# Design review: a minibinder against a DUF2808 domain-containing protein

An asparagine stands out at this site on the target, a DUF2808 domain-containing protein: it offers a polar amide on a strand otherwise surrounded by much hydrophobic surface. The binder is a 79-residue minibinder that meets this surface mainly through its own strands.

Target sequence: MTSDDFQSNPQSRISSSSAGLASASLSSVRRKSALPLVRRAVRSSSDDTFATARSLGTYTGGRLNLRRRDSLSGQDRIDIFSLIVPNGVTLPAAAFRFSIQKGRVRYTLLGSVPSFGIPPQANFTQVLKGQGQINTNSVANTFGAPVVVYFQFERLGKKPTRYNFRVTSG

Starting binder: MLMLKRGDAILFLWPLQVNGKTYYTFWFKVGDEIKSAKTTELPLTVTIKAGDYEYTYIIVKADDDDPNKVTVTLYKRRR

That asparagine, target Asn123, initially touches binder Trp14, Leu16 and Thr25. Binder Met3, Phe12 and Trp27 cover a hydrophobic patch that includes target Phe116, Ile118 and Phe143. All structures and outcomes here are computed predictions, with no assay behind them. Each trial alters the template, meaning the best design so far, and is compared with it.

1. The binder with F12L is predicted to be a hit comparable to the template. On the binder's second strand, Phe12 rests against target Val113, Ile118 and Phe143. Leucine keeps the last two and trades Val113 for Phe116 as the binder shifts. An aliphatic side chain seems to serve this patch about as well as a ring. The template keeps Phe12.

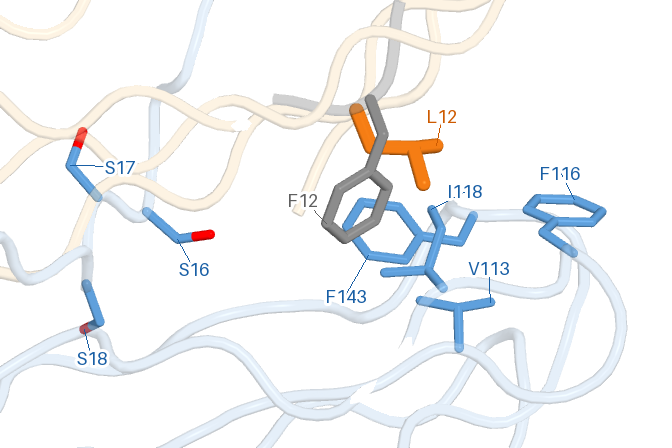
F12L beside target Val113, Phe116, Ile118 and Phe143, with the old side chain in gray, the new one in orange and target residues in blue. These views use one predicted model apiece and draw its polar contacts as dashes; some don't hold up in repeat predictions, and the text doesn't count them.

2. The short version for W14H: likely far worse binding. Binder Trp14, also on the second strand, lies against target Leu110, Gly111 and Asn123, and its backbone hydrogen-bonds to Asn123. With histidine, the binder cannot be placed reliably on the target. The smaller, more polar ring probably cannot replace the broad face of the indole. Trp14 stays.

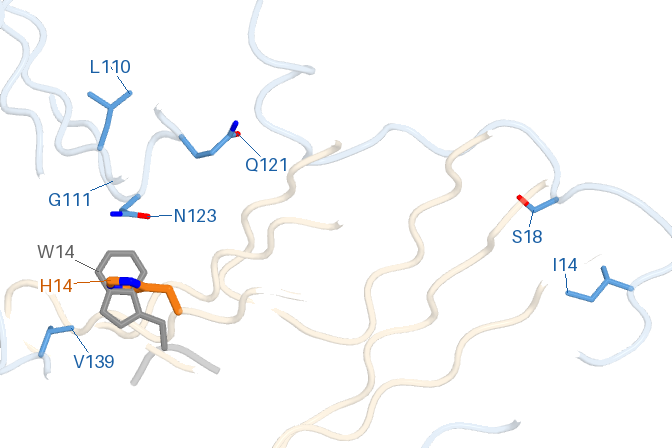
W14H with target Leu110, Gly111, Gln121 and Asn123.

3. The R78W variant's predicted affinity sinks far below the template's. Arg78, on the binder's seventh strand, has no consistent contact with the target, and the tryptophan variant has no dependable modelled position. Exchanging a charge for a bulky ring might disturb the binder itself, but the contacts do not explain the loss. The change is dropped.

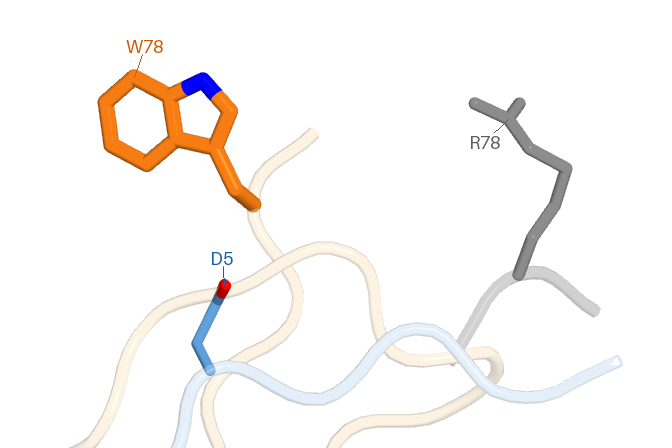
R78W near target Asp5, with the variant superimposed on the earlier design's pose.

4. Predicted binding after R6I is on par with that of the template. Arg6, on the binder's first strand, has no stable partner, and isoleucine only grazes target Ser12. As the binder moves, its Ile10 reaches target Phe116 while its Asn19 leaves target Ile134. These small differences may cancel, and the template keeps Arg6.

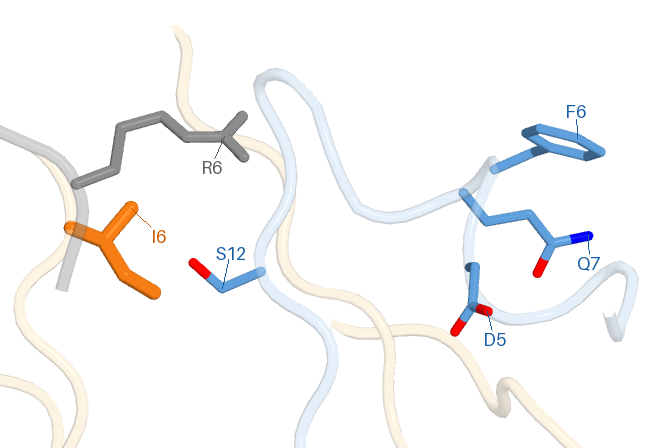
R6I among target Asp5, Phe6, Gln7 and Ser12.

5. For the K76H variant, the interface is predicted to bind far worse. Lys76, on the binder's seventh strand, just brushes target Asp4, and with histidine no convincing arrangement of the complex emerges. Lysine's positive charge may suit the target's acidic N-terminal stretch, though so faint a contact hardly accounts for so large a loss. Lys76 stays.

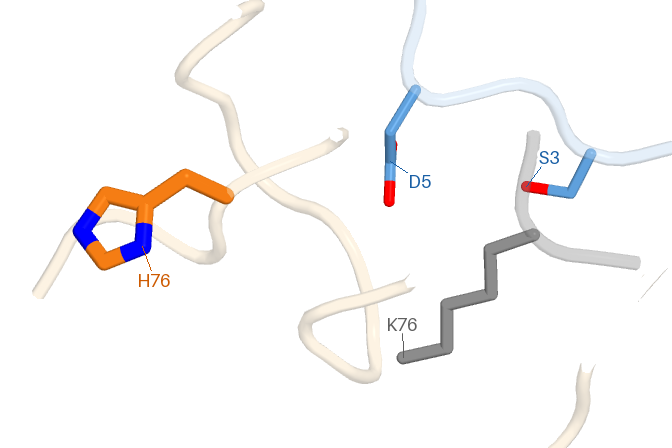
K76H near target Ser3 and Asp5, with the variant overlaid on the earlier design's pose.

6. The binder with A37K and K38N is predicted to be a stronger hit than the template. Both positions lie on its fourth strand, and position 37 makes no lasting contact before or after. Binder Lys38 only skims target Ala122, whereas asparagine hydrogen-bonds to that residue's backbone. In the shifted complex, binder Trp14 also reaches target Leu109, while binder Asn19 loses target Ile134. A short amide plausibly suits the exposed backbone, but the trial does not separate the two changes. Both enter the template.

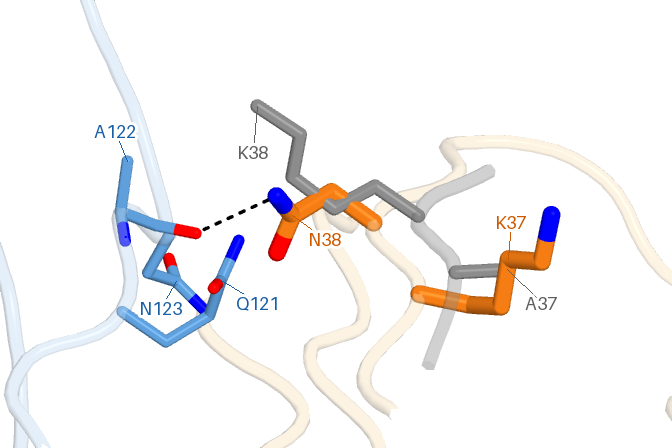
K38N and A37K with target Gln121, Ala122 and Asn123.

7. The short version for K69D with T73R: binding is expected to stay about the same. In this template, neither binder loop position 69 nor seventh-strand position 73 holds on to the target, and the replacements do not either. That probably explains why a charge reversal and an added charge are tolerated together. Neither is carried forward.

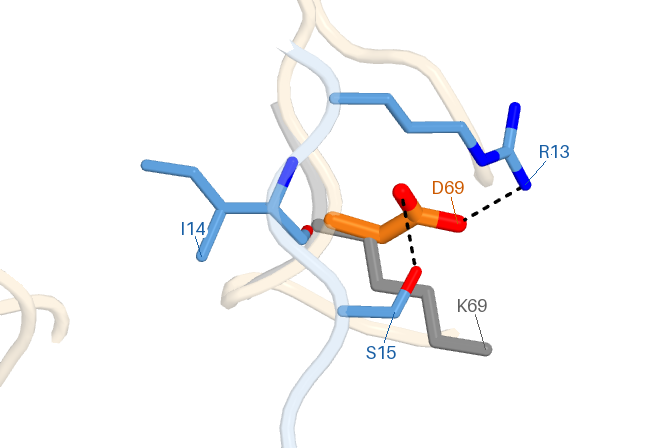
K69D near target Arg13, Ile14 and Ser15, with the old binder overlaid on the new pose.

8. The M3R variant's computed affinity stays about level with the template's. Met3, on the binder's first strand, sits against target Phe116 and Phe143. Arginine keeps both contacts and adds a hydrogen bond to the Phe143 backbone. Its long, flexible stem seems to stand in for methionine, while the cost of bringing a charge to this patch may offset the new bond. Met3 remains.

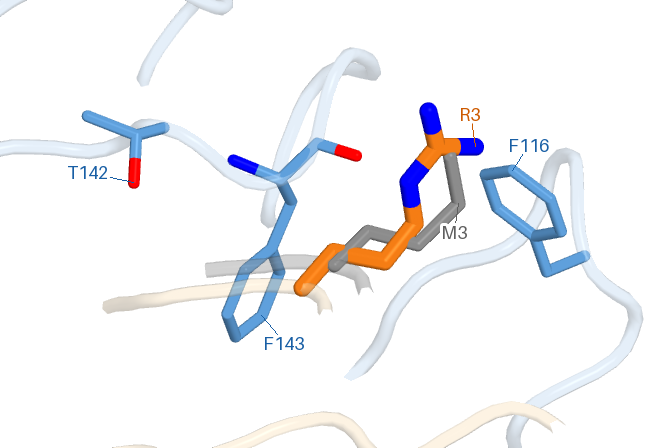
M3R with target Phe116, Thr142 and Phe143.

9. Predicted binding after Y23H is better than that of the template. Tyr23, on the binder's third strand, touches only target Phe124. Histidine keeps that contact, settles against target Asn123 and hydrogen-bonds to it through its own backbone. Binder Thr25 and Lys29 gain bonds to the backbones of target Ala122 and Phe116, respectively, and binder Asn19 regains target Ile134, although binder Asn38 loses its bond to Ala122. The smaller polar ring may let the strand seat more closely. His23 joins the template.

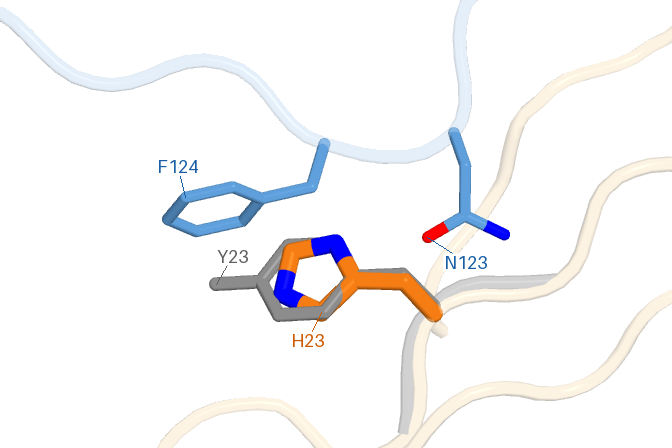
Y23H beside target Asn123 and Phe124.

10. For the variant with W14H and I34L, the modelled interface binds far worse. Binder Trp14 spans target Leu109, Leu110, Gly111 and Asn123, and histidine holds none of them. On the binder's fourth strand, position 34 moves from target Ile118 to Pro119. Binder Met1 also loses its backbone pairing with target Ala140 and Thr142. W14H alone is very damaging in trial 2, making it the likelier cause, though I34L may contribute. Neither is kept.

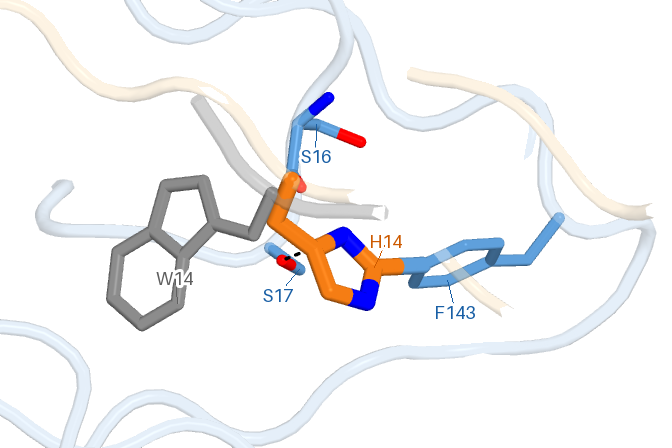
W14H with target Ser16, Ser17 and Phe143, the old binder superimposed on the new pose.

11. The binder with W14N and I34F is predicted to be a far weaker hit than the template. Binder Asn14 retains the backbone hydrogen bond to target Asn123 but none of tryptophan's packing. Binder Phe34 keeps target Ile118 and adds Gln121, while binder His23 and Thr25 lose their bonds to target Asn123 and Ala122, respectively. The changes are not isolated, but the result fits a need for a large ring at position 14. Both are dropped.

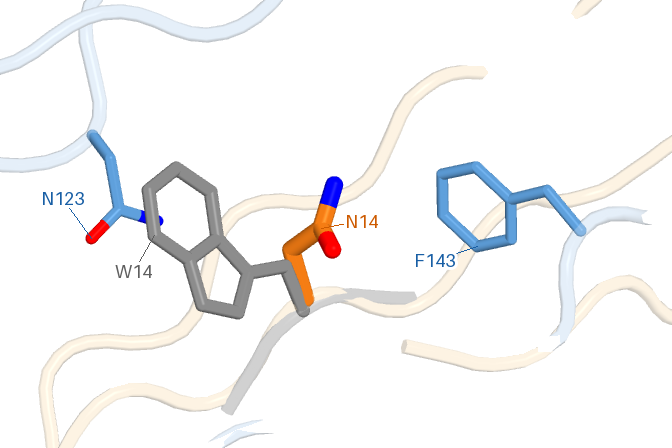
W14N with target Asn123 and Phe143, the old binder overlaid on the new pose.

12. The short version for I34V: likely worse binding. Isoleucine and valine at this binder position both touch target Ile118, although the binder shifts. Valine is one carbon shorter and may fill this hydrophobic contact less fully, but the unchanged partner leaves that explanation uncertain. The template keeps Ile34.

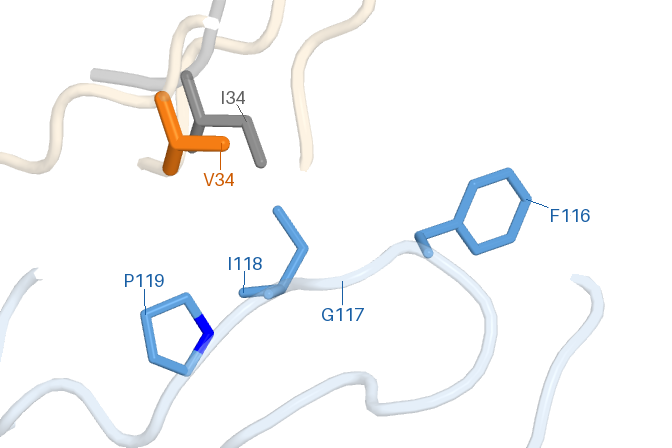
I34V beside target Phe116, Gly117, Ile118 and Pro119.

13. With M3F and F12L, predicted affinity falls far below the template's. Binder Phe3 meets target Phe116 and Phe143, as methionine does. Binder Leu12 keeps target Phe116, Ile118 and Phe143 and adds Val113, but binder Lys29 loses its bond to the Phe116 backbone. Since F12L is neutral on the starting design, suspicion falls on a rigid ring at position 3, where flexible methionine and arginine both fit. The combination could also be responsible, and neither change is kept.

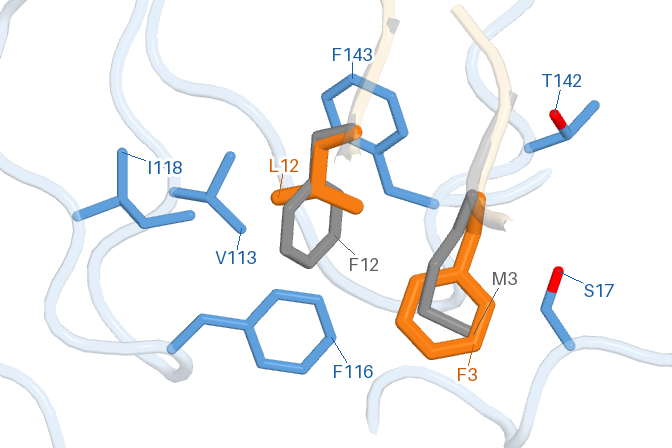
M3F and F12L with target Val113, Phe116, Ile118 and Phe143, the old binder placed on the new pose.

14. Computed binding after N38L is far worse than that of the template. Binder Asn38 now lies against target Asn123 and hydrogen-bonds to its backbone. Leucine touches target Ala122 and Asn123, but its side chain cannot form that bond. The two residues are similar in size, which suggests that this site wants a polar partner for the target backbone. Asn38 stays.

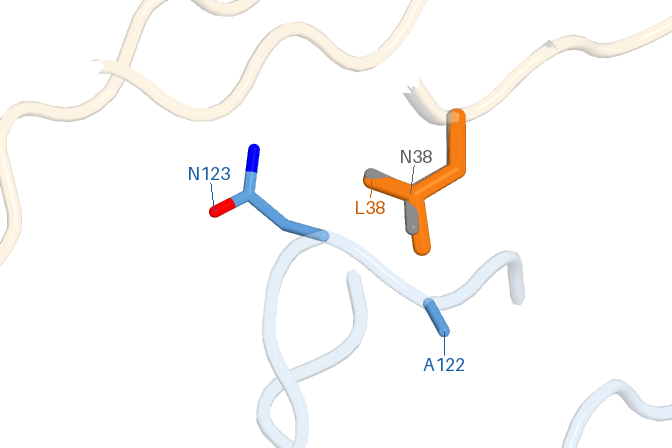
N38L beside target Ala122 and Asn123, with the old binder overlaid on the new pose.

15. For the H23F variant, the interface is expected to bind worse. Phenylalanine keeps target Phe124 but gives up both the packing and the hydrogen bond with target Asn123. Binder Asn38 regains its bond to target Ala122, while binder Thr25 loses its own and binder Asn19 leaves target Ile134. This largely reverses trial 9. Both tyrosine and phenylalanine trail histidine, so its compact, polar ring appears to matter. His23 remains.

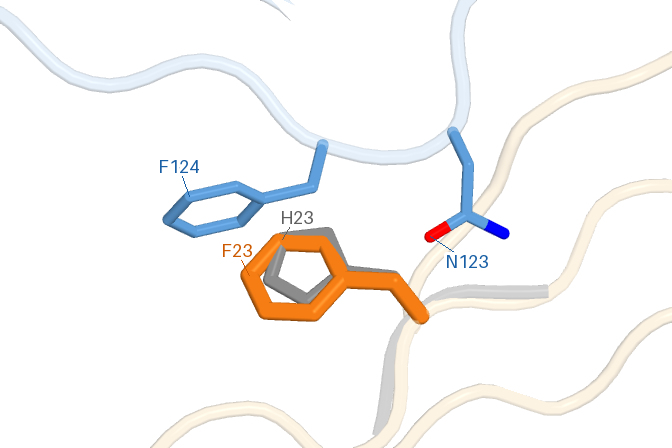
H23F beside target Asn123 and Phe124, with the old binder superimposed on the new pose.

16. The binder with W27R is predicted to be a far weaker hit than the template. Trp27, on its third strand, bridges target Gly111, Ile118, Gln121 and Phe143. Arginine retains only Gln121, to which it hydrogen-bonds. Binder Trp14 also loses target Leu110, and binder His23 loses target Asn123. A flexible, charged side chain apparently cannot cover this largely nonpolar surface or keep its neighbours seated. Trp27 stays.

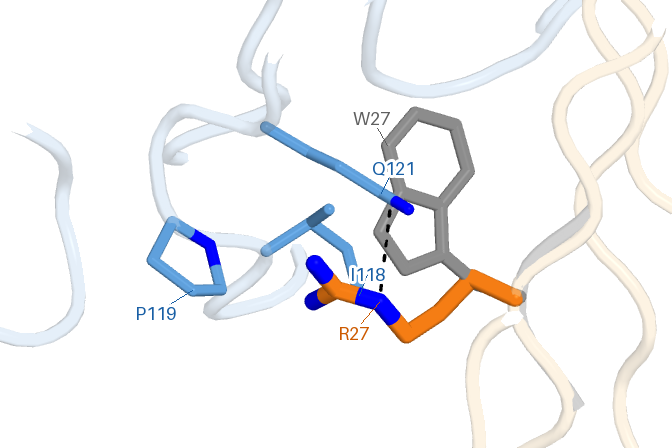
W27R with target Ile118, Pro119 and Gln121, the old binder placed on the new pose.

17. The short version for I10L: likely better binding. Ile10, on the binder's second strand, has no persistent target contact, whereas leucine rests against target Phe116, which binder Met3 releases. Binder Leu4, Arg6 and Ile34 gain contacts with target Phe6, Asp4 and Pro119, respectively. Moving the side-chain branch farther from the backbone may help it reach the aromatic ring. Leu10 enters the template.

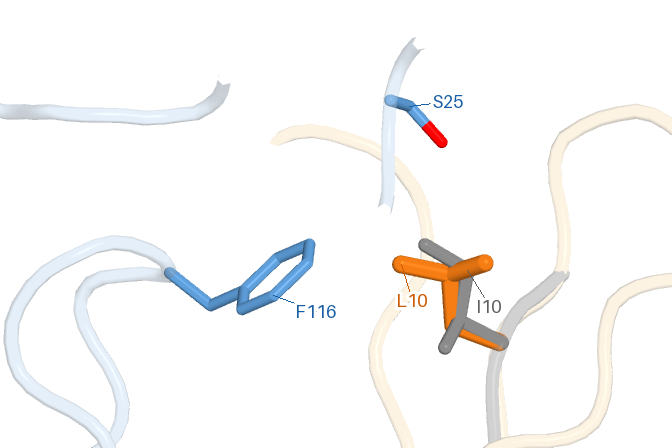
I10L with target Ser25 and Phe116, the old binder overlaid on the new pose.

The best design overall carries I10L, Y23H, A37K and K38N. It is predicted to bind far better than the starting binder, and its interface is modelled with confidence.

Final binder: MLMLKRGDALLFLWPLQVNGKTHYTFWFKVGDEIKSKNTTELPLTVTIKAGDYEYTYIIVKADDDDPNKVTVTLYKRRR

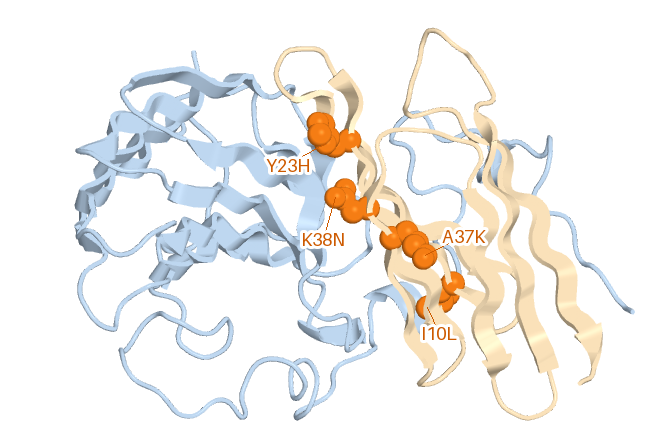
The final complex, with the target in pale blue, the binder in pale orange and the side chains changed by I10L, Y23H, A37K and K38N as orange spheres.

The predictions favor a binder anchored by two tryptophans: Trp14 across target Leu109 to Gly111 and Asn123, and Trp27 among target Gly111, Ile118, Gln121 and Phe143. Along target Ala122 to Phe124, they favor compact side chains that can hydrogen-bond, namely binder His23 and Asn38. Around target Phe116, Ile118 and Phe143, they favor hydrophobic side chains of particular shapes, with leucine at binder position 10, isoleucine at 34, phenylalanine or possibly leucine at 12, and something long and flexible at 3.

Backbone pairing completes the modelled interface. Binder Met1 pairs with target Ala140 and Thr142, binder Gln17 and Asn19 with target Asn137 and Asn135, and the binder's seventh strand with target Thr2, Asp4 and Phe6.

The predictions argue against smaller or charged replacements for either binder tryptophan, leucine at 38, six-membered rings at 23, valine at 34, and M3F combined with F12L. They also disfavor K76H and R78W, a reminder that a residue with little visible contact is not necessarily free to change.